Fitting a minibinder to an XRE-family transcriptional regulator

Leucines, an isoleucine and phenylalanines give this site a greasy surface, but they lie among acidic, basic and polar side chains. A binder has to cover the oily parts while leaving the rest with water or suitable partners. The target is a transcriptional regulator from Eubacteriales containing an XRE-family helix-turn-helix domain, and the binder is a helical protein of 85 residues.

The target sequence, which may be one domain of the protein: MLGEQIKTLRLIRNLSQIELAKYLGVSKQSVSNWENNNIQPSVDLLVKIACYFGCSTDFLLELDNTRHVIEVTNLTAQQISHIQQLVKDFESLNQQLNTQDKVL

The starting binder: SRLRRYRREARRYFSKAQIRQLALAMDNIRENNPGMTALESMMKFYRMARLFYSEEATLAIARFVLERALRRDAGLDDDDEDDDD

Structure prediction before any mutation:
Amino acid sequence: MLGEQIKTLRLIRNLSQIELAKYLGVSKQSVSNWENNNIQPSVDLLVKIACYFGCSTDFLLELDNTRHVIEVTNLTAQQISHIQQLVKDFESLNQQLNTQDKVL
Amino acid sequence: SRLRRYRREARRYFSKAQIRQLALAMDNIRENNPGMTALESMMKFYRMARLFYSEEATLAIARFVLERALRRDAGLDDDDEDDDD
Repeated sequence: MLGEQIKTLRLIRNLSQIELAKYLGVSKQSVSNWENNNIQPSVDLLVKIACYFGCSTDFLLELDNTRHVIEVTNLTAQQISHIQQLVKDFESLNQQLNTQDKVL
Repeated sequence: SRLRRYRREARRYFSKAQIRQLALAMDNIRENNPGMTALESMMKFYRMARLFYSEEATLAIARFVLERALRRDAGLDDDDEDDDD
């Protein structure tokens, strides 16, 4: 839900609702209503929120689904290969973390 | 304990107040996504925190919030005692 995403990003930034409202040029009550899913922001405000947090509107709306994409257009084939191997290693590790007791 | 060690490592980058807020953000993710494992929730937390913090800082806090979530899922409450806060 959009309101949950806004709240989580605000908390990570260590911002109060008043501080976020000030940056966006809205009332604190507007921020509260968004975060509780009582009212949706306008499209213009949705874009402003995304710009403020440095993310996409798809990220805020959770429309980029569970698939994550790494942009590699400026990398060499060798660098891309290393990244692909790293992704593979993390995927294997994630599958093992189910019961792993060790951190390295 | 591992939890205490990870909190100490996160304190290199974040205040106690910031760590508390970051832990609340992880709690918020988990409450709103009950079908996610602790690891999946941590990965979402990481992606969101990386918008604002360095890779090193984000990894440090991610280890803490993941370990905290895993201990809660296992019923291993904080017998290590909270810090004074």

Every structure and effect here is computed, by comparing predicted interfaces, and none is measured. Each trial edits the best binder so far, called the template, and is judged against it. The binder meets the site mainly with its second and third helices.

What does Ala25 to Ile do? This alanine, on the binder's second helix, rests against the target's Leu11 and Ile12. The edit comes out far behind in the prediction, with no reliable placement of the binder. A methyl group probably fills the available space, leaving no room for a branched side chain.

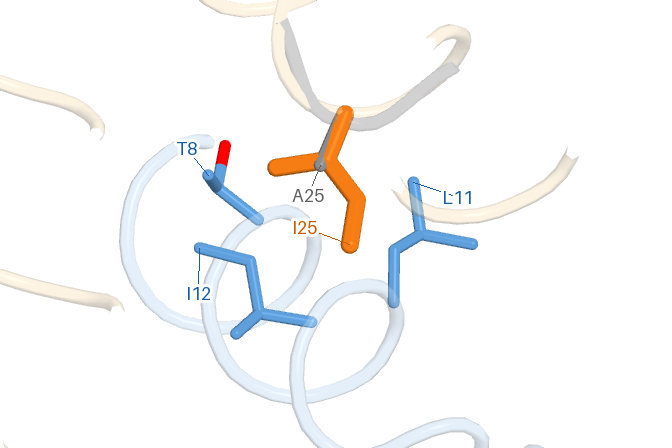
Ala25 to Ile, overlaid on the earlier pose near the target's Thr8, Leu11 and Ile12, with the old side chain gray, the new one orange and target residues blue. Throughout, dashed lines are the polar contacts of just the one model drawn; the discussion ignores those that don't recur across predictions.

How do Arg2 to Asn, Asn32 to His and Arg47 to Gln fare together? Arg2 has no lasting contact, Asn32 touches the target's Glu4, and Arg47 lies against the target's Phe59 while forming a salt bridge with its Asp64. The set is predicted to be harmless but no better, so the template stays. His32 and Gln47 keep the packing, the salt bridge goes, and the binder moves, bringing its Met43 against the target's Ile83. That bridge may be dispensable, or its loss may be offset.

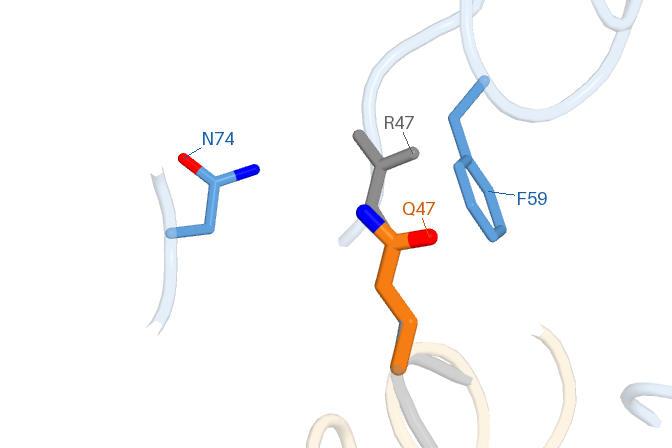
Arg47 to Gln near the target's Phe59 and Asn74, with the old binder overlaid on the new pose.

What about Arg2 to Ser, Leu39 to Phe and Phe52 to Tyr? Arg2 is free of the target, Leu39 grazes its Asn94, and Phe52, on the third helix, nestles among its Leu9, Ile12, Arg13 and Phe53. This combination is predicted to impair binding, and its docking is uncertain. A hydroxyl could be costly in that largely oily pocket, though any of the edits might be responsible.

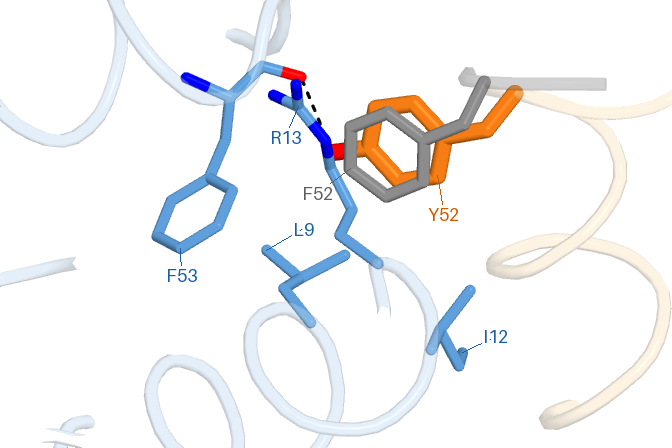
Phe52 to Tyr among the target's Leu9, Ile12, Arg13 and Phe53.

Does Phe52 to Leu suit the same pocket? The prediction puts it far behind and finds no dependable arrangement of the two chains. Leucine is hydrophobic too, but it is smaller and lacks a flat face, so it likely fills the space poorly.

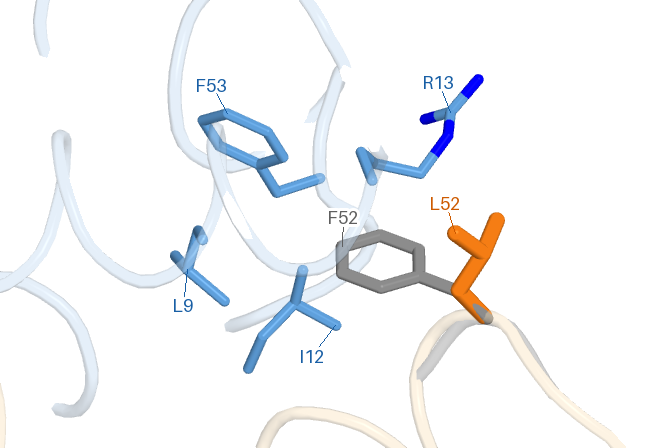
Phe52 to Leu, overlaid on the earlier pose beside the target's Leu9, Ile12, Arg13 and Phe53.

Next door, what follows from Leu51 to Asn? The leucine leans on Cys55, in a loop of the target. The edit is predicted to be very harmful, leaving the binder without a clear seat. A short, polar amide is presumably a poor cover for this nonpolar spot.

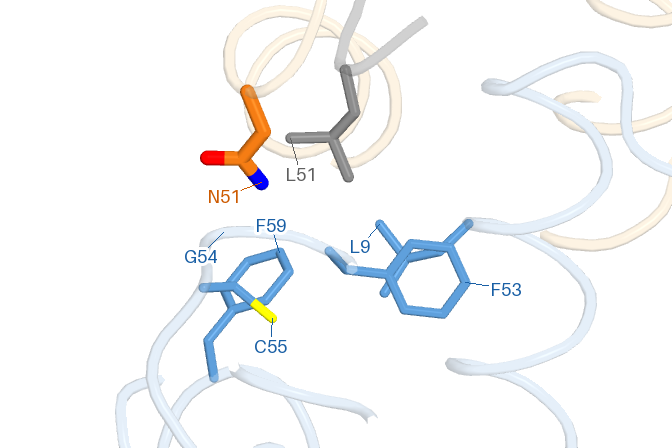
Leu51 to Asn near the target's Phe53, Cys55 and Phe59.

How does Leu22 to Met compare? Leu22 sits on the second helix, against the target's Ile12. Methionine is predicted to improve binding and enters the template. It only brushes the target's Leu11 and Ile12, so the contacts do not explain the gain, although a flexible, unbranched chain may let its neighbors settle more easily.

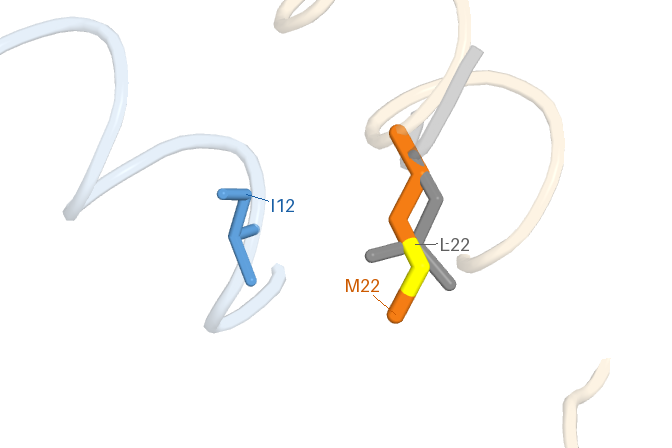
Leu22 to Met beside the target's Ile12.

What happens with Leu24 to Ile, Ala25 to Lys and Ile29 to Val? Leu24 skims the target's Leu11, Ala25 now meets its Thr8, Leu11 and Ile12, and Ile29 touches its Thr8. The trio falls far behind in the prediction, with no convincing complex. The edits cannot be separated, but a long, charged lysine is the natural suspect where isoleucine already seemed too large.

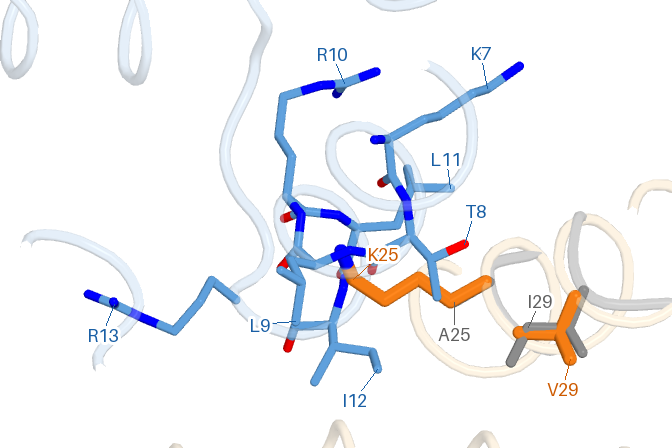
Ala25 to Lys and Ile29 to Val, overlaid on the earlier pose near the target's Thr8, Leu11 and Ile12.

Is Phe52 to Met a match for the pocket that the target's Leu9, Ile12, Arg13 and Phe53 form around the ring? The edit is predicted to impair binding severely. Methionine reaches the same residues, but the binder sits differently. Taken with the leucine result, this suggests that the shape of the ring matters as well as its greasiness.

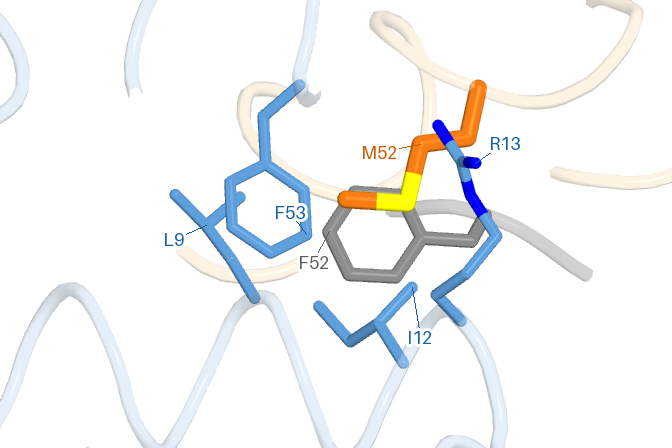
Phe52 to Met among the target's Leu9, Ile12, Arg13 and Phe53.

Where do Gln21 to Asp, Asn28 to Leu and Met48 to Gln lead? Gln21 touches the target's Leu11 and Asn14. Asn28 lies against the target's Lys7 and hydrogen-bonds to its Thr8 and the backbone of its Glu4, while Met48 covers the target's Gln5, Thr8, Leu9 and Phe59. The prediction is about level, and the template is unchanged. In a shifted pose, Leu28 loses its hydrogen bonds, while Asp21 gains one to the target's Asn14 and Gln48 bonds to its Gln5 and Thr8. Gains and losses may cancel.

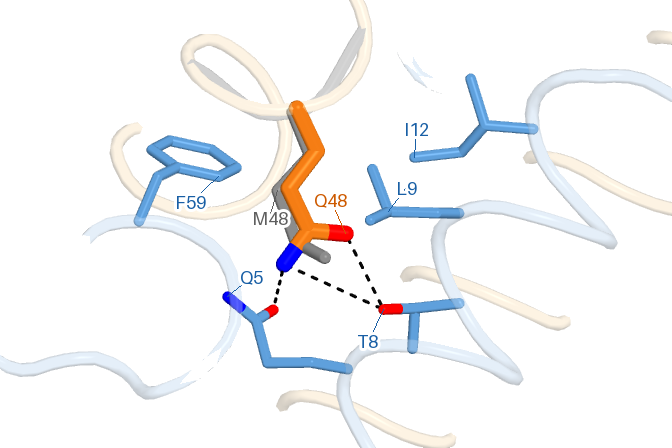
Met48 to Gln near the target's Gln5, Thr8, Leu9 and Phe59, with the old binder overlaid on the new pose.

What is the effect of Asn28 to Arg, at the position facing the target's Glu4, Lys7 and Thr8? It comes out behind in the prediction. The asparagine's hydrogen bonds disappear, the binder moves, and the arginine ends up close to the target's Lys7. Repulsion between the positive charges is the likely cost.

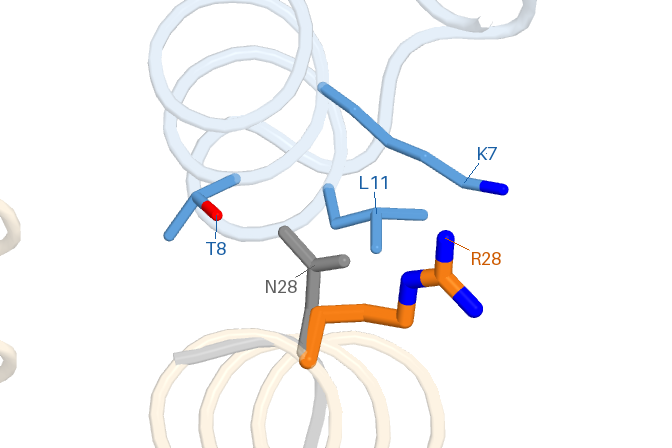
Asn28 to Arg near the target's Lys7, Thr8 and Leu11, with the old binder overlaid on the new pose.

How do Ala17 to Leu, Ile29 to Met and Phe52 to Met behave as a group? Ala17 lightly touches the target's Asn14, Ile29 meets its Thr8, and Phe52 occupies the pocket by its Phe53. The group is predicted to be very harmful, and the binder's position is unresolved. Met52 alone carried a large penalty, so little can be inferred about the other two edits.

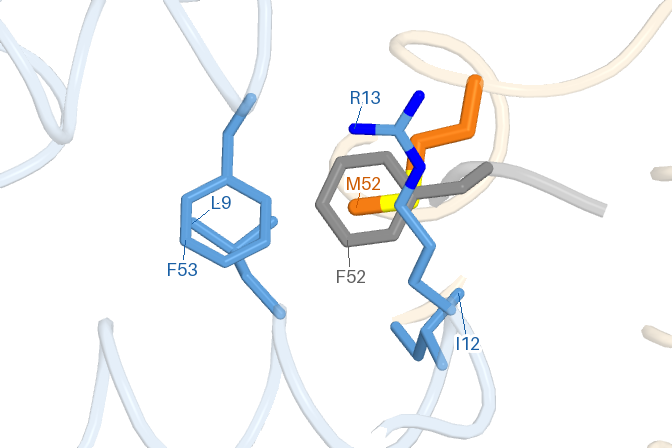
Phe52 to Met beside the target's Leu9, Ile12, Arg13 and Phe53.

What does Asn28 to Val make of the spot where the amide bonds to the target's Thr8 and Glu4 backbone? Valine comes out ahead in the prediction and joins the template. The binder adjusts, and Val28 rests against the target's Glu4 and Lys7 without those hydrogen bonds. A compact nonpolar group probably fits the carbon stems of these charged residues, and it is cheaper to bury than an amide.

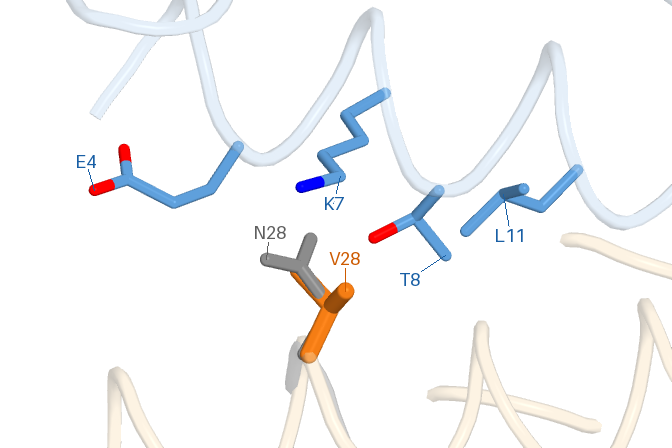
Asn28 to Val among the target's Glu4, Lys7, Thr8 and Leu11.

Does Met48 to His change the picture? Methionine spans the target's Gln5, Thr8, Leu9 and Phe59. The edit is predicted to be neutral and is set aside. Histidine keeps those contacts and adds a hydrogen bond to the target's Gln5, which may just repay the cost of burying a polar ring.

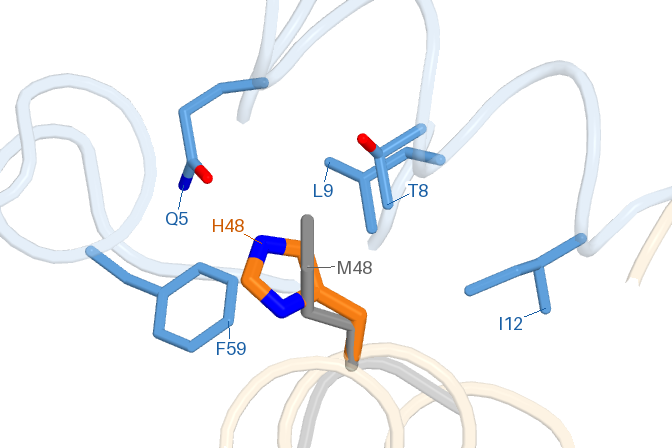
Met48 to His among the target's Gln5, Thr8, Leu9 and Phe59.

What comes of Tyr53 to Leu, in the loop after the binder's third helix? The tyrosine lies against the target's Ile12 and hydrogen-bonds to its backbone. Predicted binding suffers greatly. Leucine makes no stable contact, the binder is displaced, and its Ala25 also loses hold of the target's Ile12. Tyrosine's reach and hydroxyl seem to pin this edge of the interface.

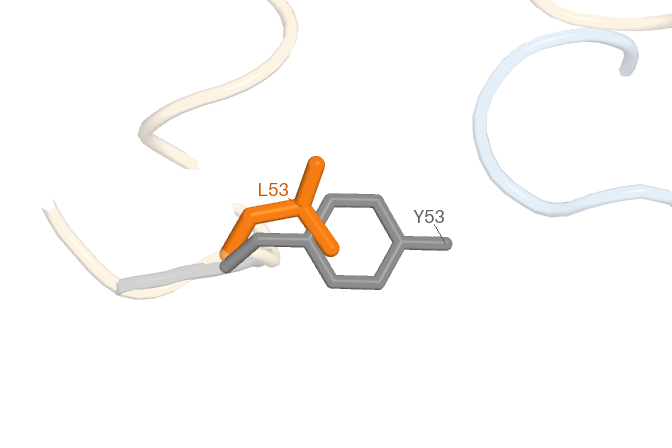
Tyr53 to Leu, with the old binder overlaid on the new pose and no target residue close enough to draw.

What do Gln21 to Asn, Leu24 to Arg and Met48 to His do together? Gln21 meets the target's Leu11 and Asn14, Leu24 just reaches its Leu11, and Met48 covers the patch between its Gln5 and Phe59. The set is predicted to be helpful, and all three edits pass into the template. Asn21 hydrogen-bonds to the target's Asn14, Arg24 lies more fully against its Leu11, and His48 again bonds to its Gln5. Since His48 alone was neutral, the gain probably involves position 21, position 24 or the combination.

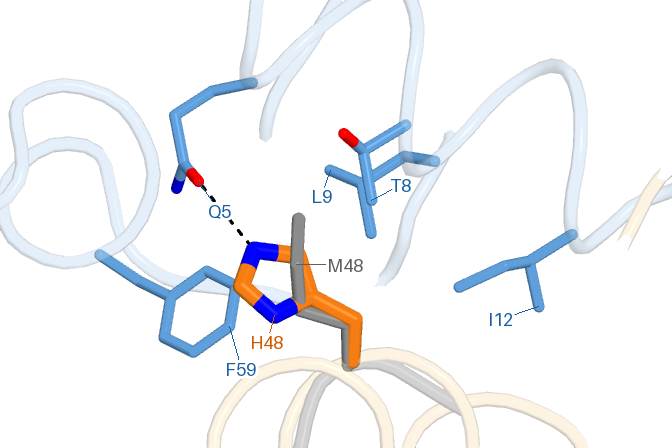
Met48 to His beside the target's Gln5, Thr8, Leu9 and Phe59.

How does Leu51 to Tyr turn out, with the leucine now touching both Cys55 and Phe59 of the target? The prediction places it far behind. Tyrosine keeps both contacts and adds the target's Gly54, so lost contact is not the explanation. The long, polar-tipped ring may sit awkwardly against the loop, and the earlier asparagine result also points to a preference for a midsized hydrocarbon.

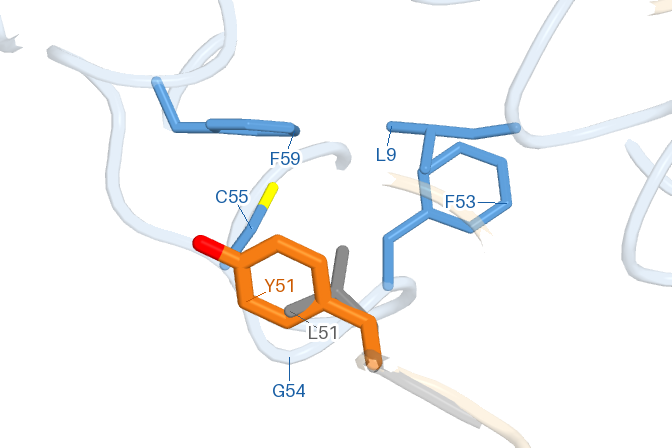
Leu51 to Tyr near the target's Gly54, Cys55 and Phe59.

And His48 to Phe? The histidine bonds to the target's Gln5 and contacts its Thr8, Leu9 and Phe59. This edit is predicted to be strongly harmful. Phenylalanine keeps the packing and reaches the target's Ile12, but the hydrogen bond goes, the binder moves, and its Ala49 parts from that isoleucine. Methionine managed without the bond, so the larger rigid ring is the likelier problem.

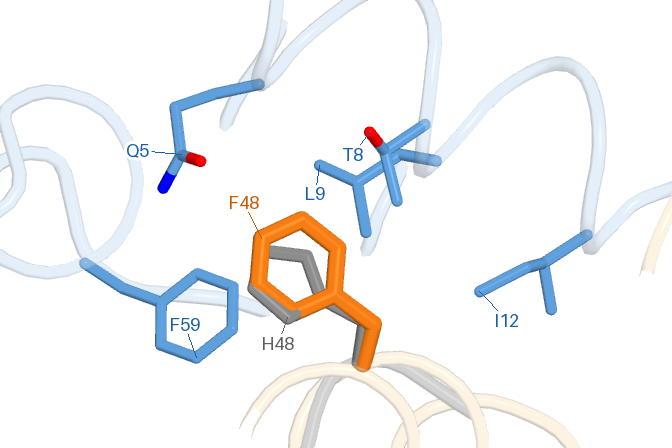
His48 to Phe near the target's Gln5, Thr8, Ile12 and Phe59, with the old binder overlaid on the new pose.

What does Lys44 to Ala mean for the third helix, where the lysine forms a salt bridge with the target's Glu62? The variant trails by a wide margin in the prediction. Alanine has no consistent contact with the target, and the binder changes position. The charge pair probably helps hold this end of the helix in place.

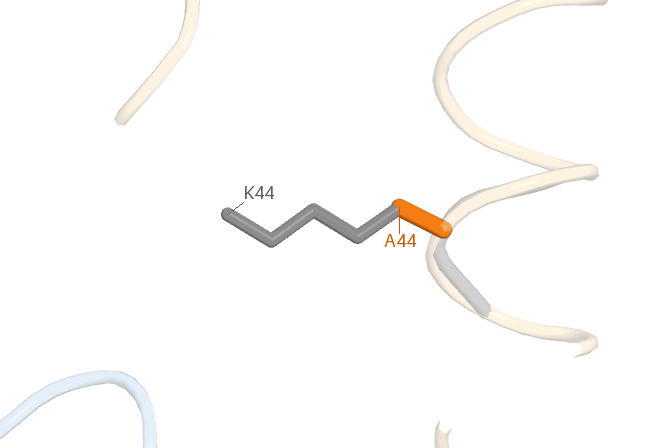
Lys44 to Ala, with the old binder overlaid on the new pose and no target residue near enough to draw.

How does Asn32 to Leu sit, where the asparagine touches the target's Glu4? It is predicted to impair binding sharply. Leucine touches the same glutamate from an altered pose, so the contacts say little. Histidine was tolerated here alongside other edits, which hints that a polar neighbor suits the carboxylate better.

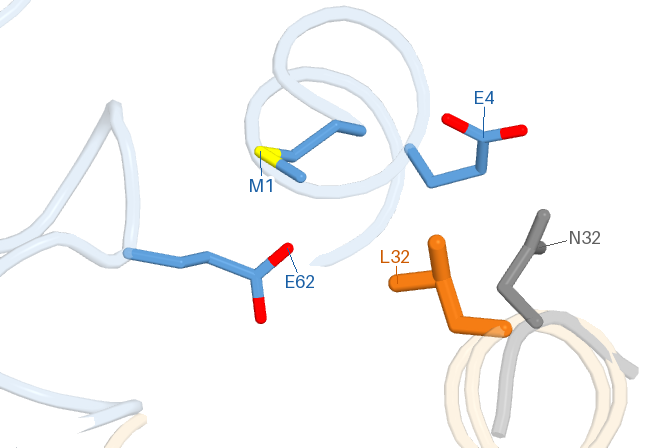
Asn32 to Leu near the target's Met1, Glu4 and Glu62, with the old binder overlaid on the new pose.

The best design overall carries Gln21 to Asn, Leu22 to Met, Leu24 to Arg, Asn28 to Val and Met48 to His. It comes out far ahead of the start in the prediction, and its interface is modelled with confidence.

The final sequence: SRLRRYRREARRYFSKAQIRNMARAMDVIRENNPGMTALESMMKFYRHARLFYSEEATLAIARFVLERALRRDAGLDDDDEDDDD

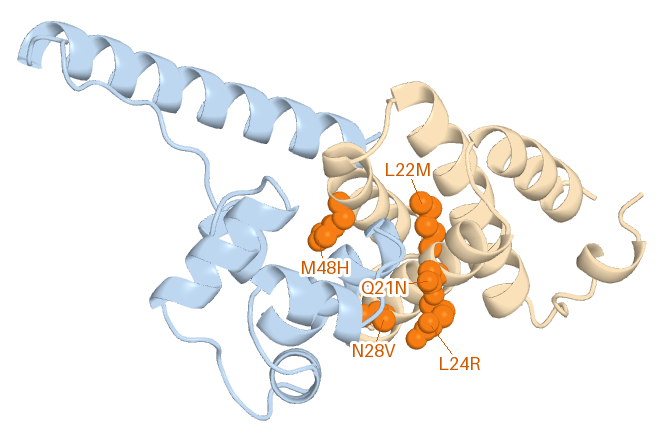
The whole final complex, with the target pale blue, the binder pale orange and the side chains that differ from the start as orange spheres.

The predictions favor a closely fitted core around the target's Thr8, Leu9, Leu11 and Ile12. On the binder, that means a tiny alanine at 25, phenylalanine at 52 in the pocket by the target's Phe53, and leucine at 51 against its Cys55 and Phe59. Tyrosine at 53 secures the target's Ile12 backbone. Position 48 accepts methionine or histidine, and perhaps glutamine.

Around that core, the predictions favor lysine at 44 opposite the target's Glu62, a small nonpolar residue at 28 beside its Lys7, and a polar one at 32 by its Glu4. Methionine is preferred to leucine at 22, and Asn21 and Arg24 are supported only as part of a group. The things to avoid are added bulk at 25, the large aromatic rings tried at 48 and 51, a short polar residue at 51, loss of the ring at 52 or 53, and positive charge next to the target's Lys7.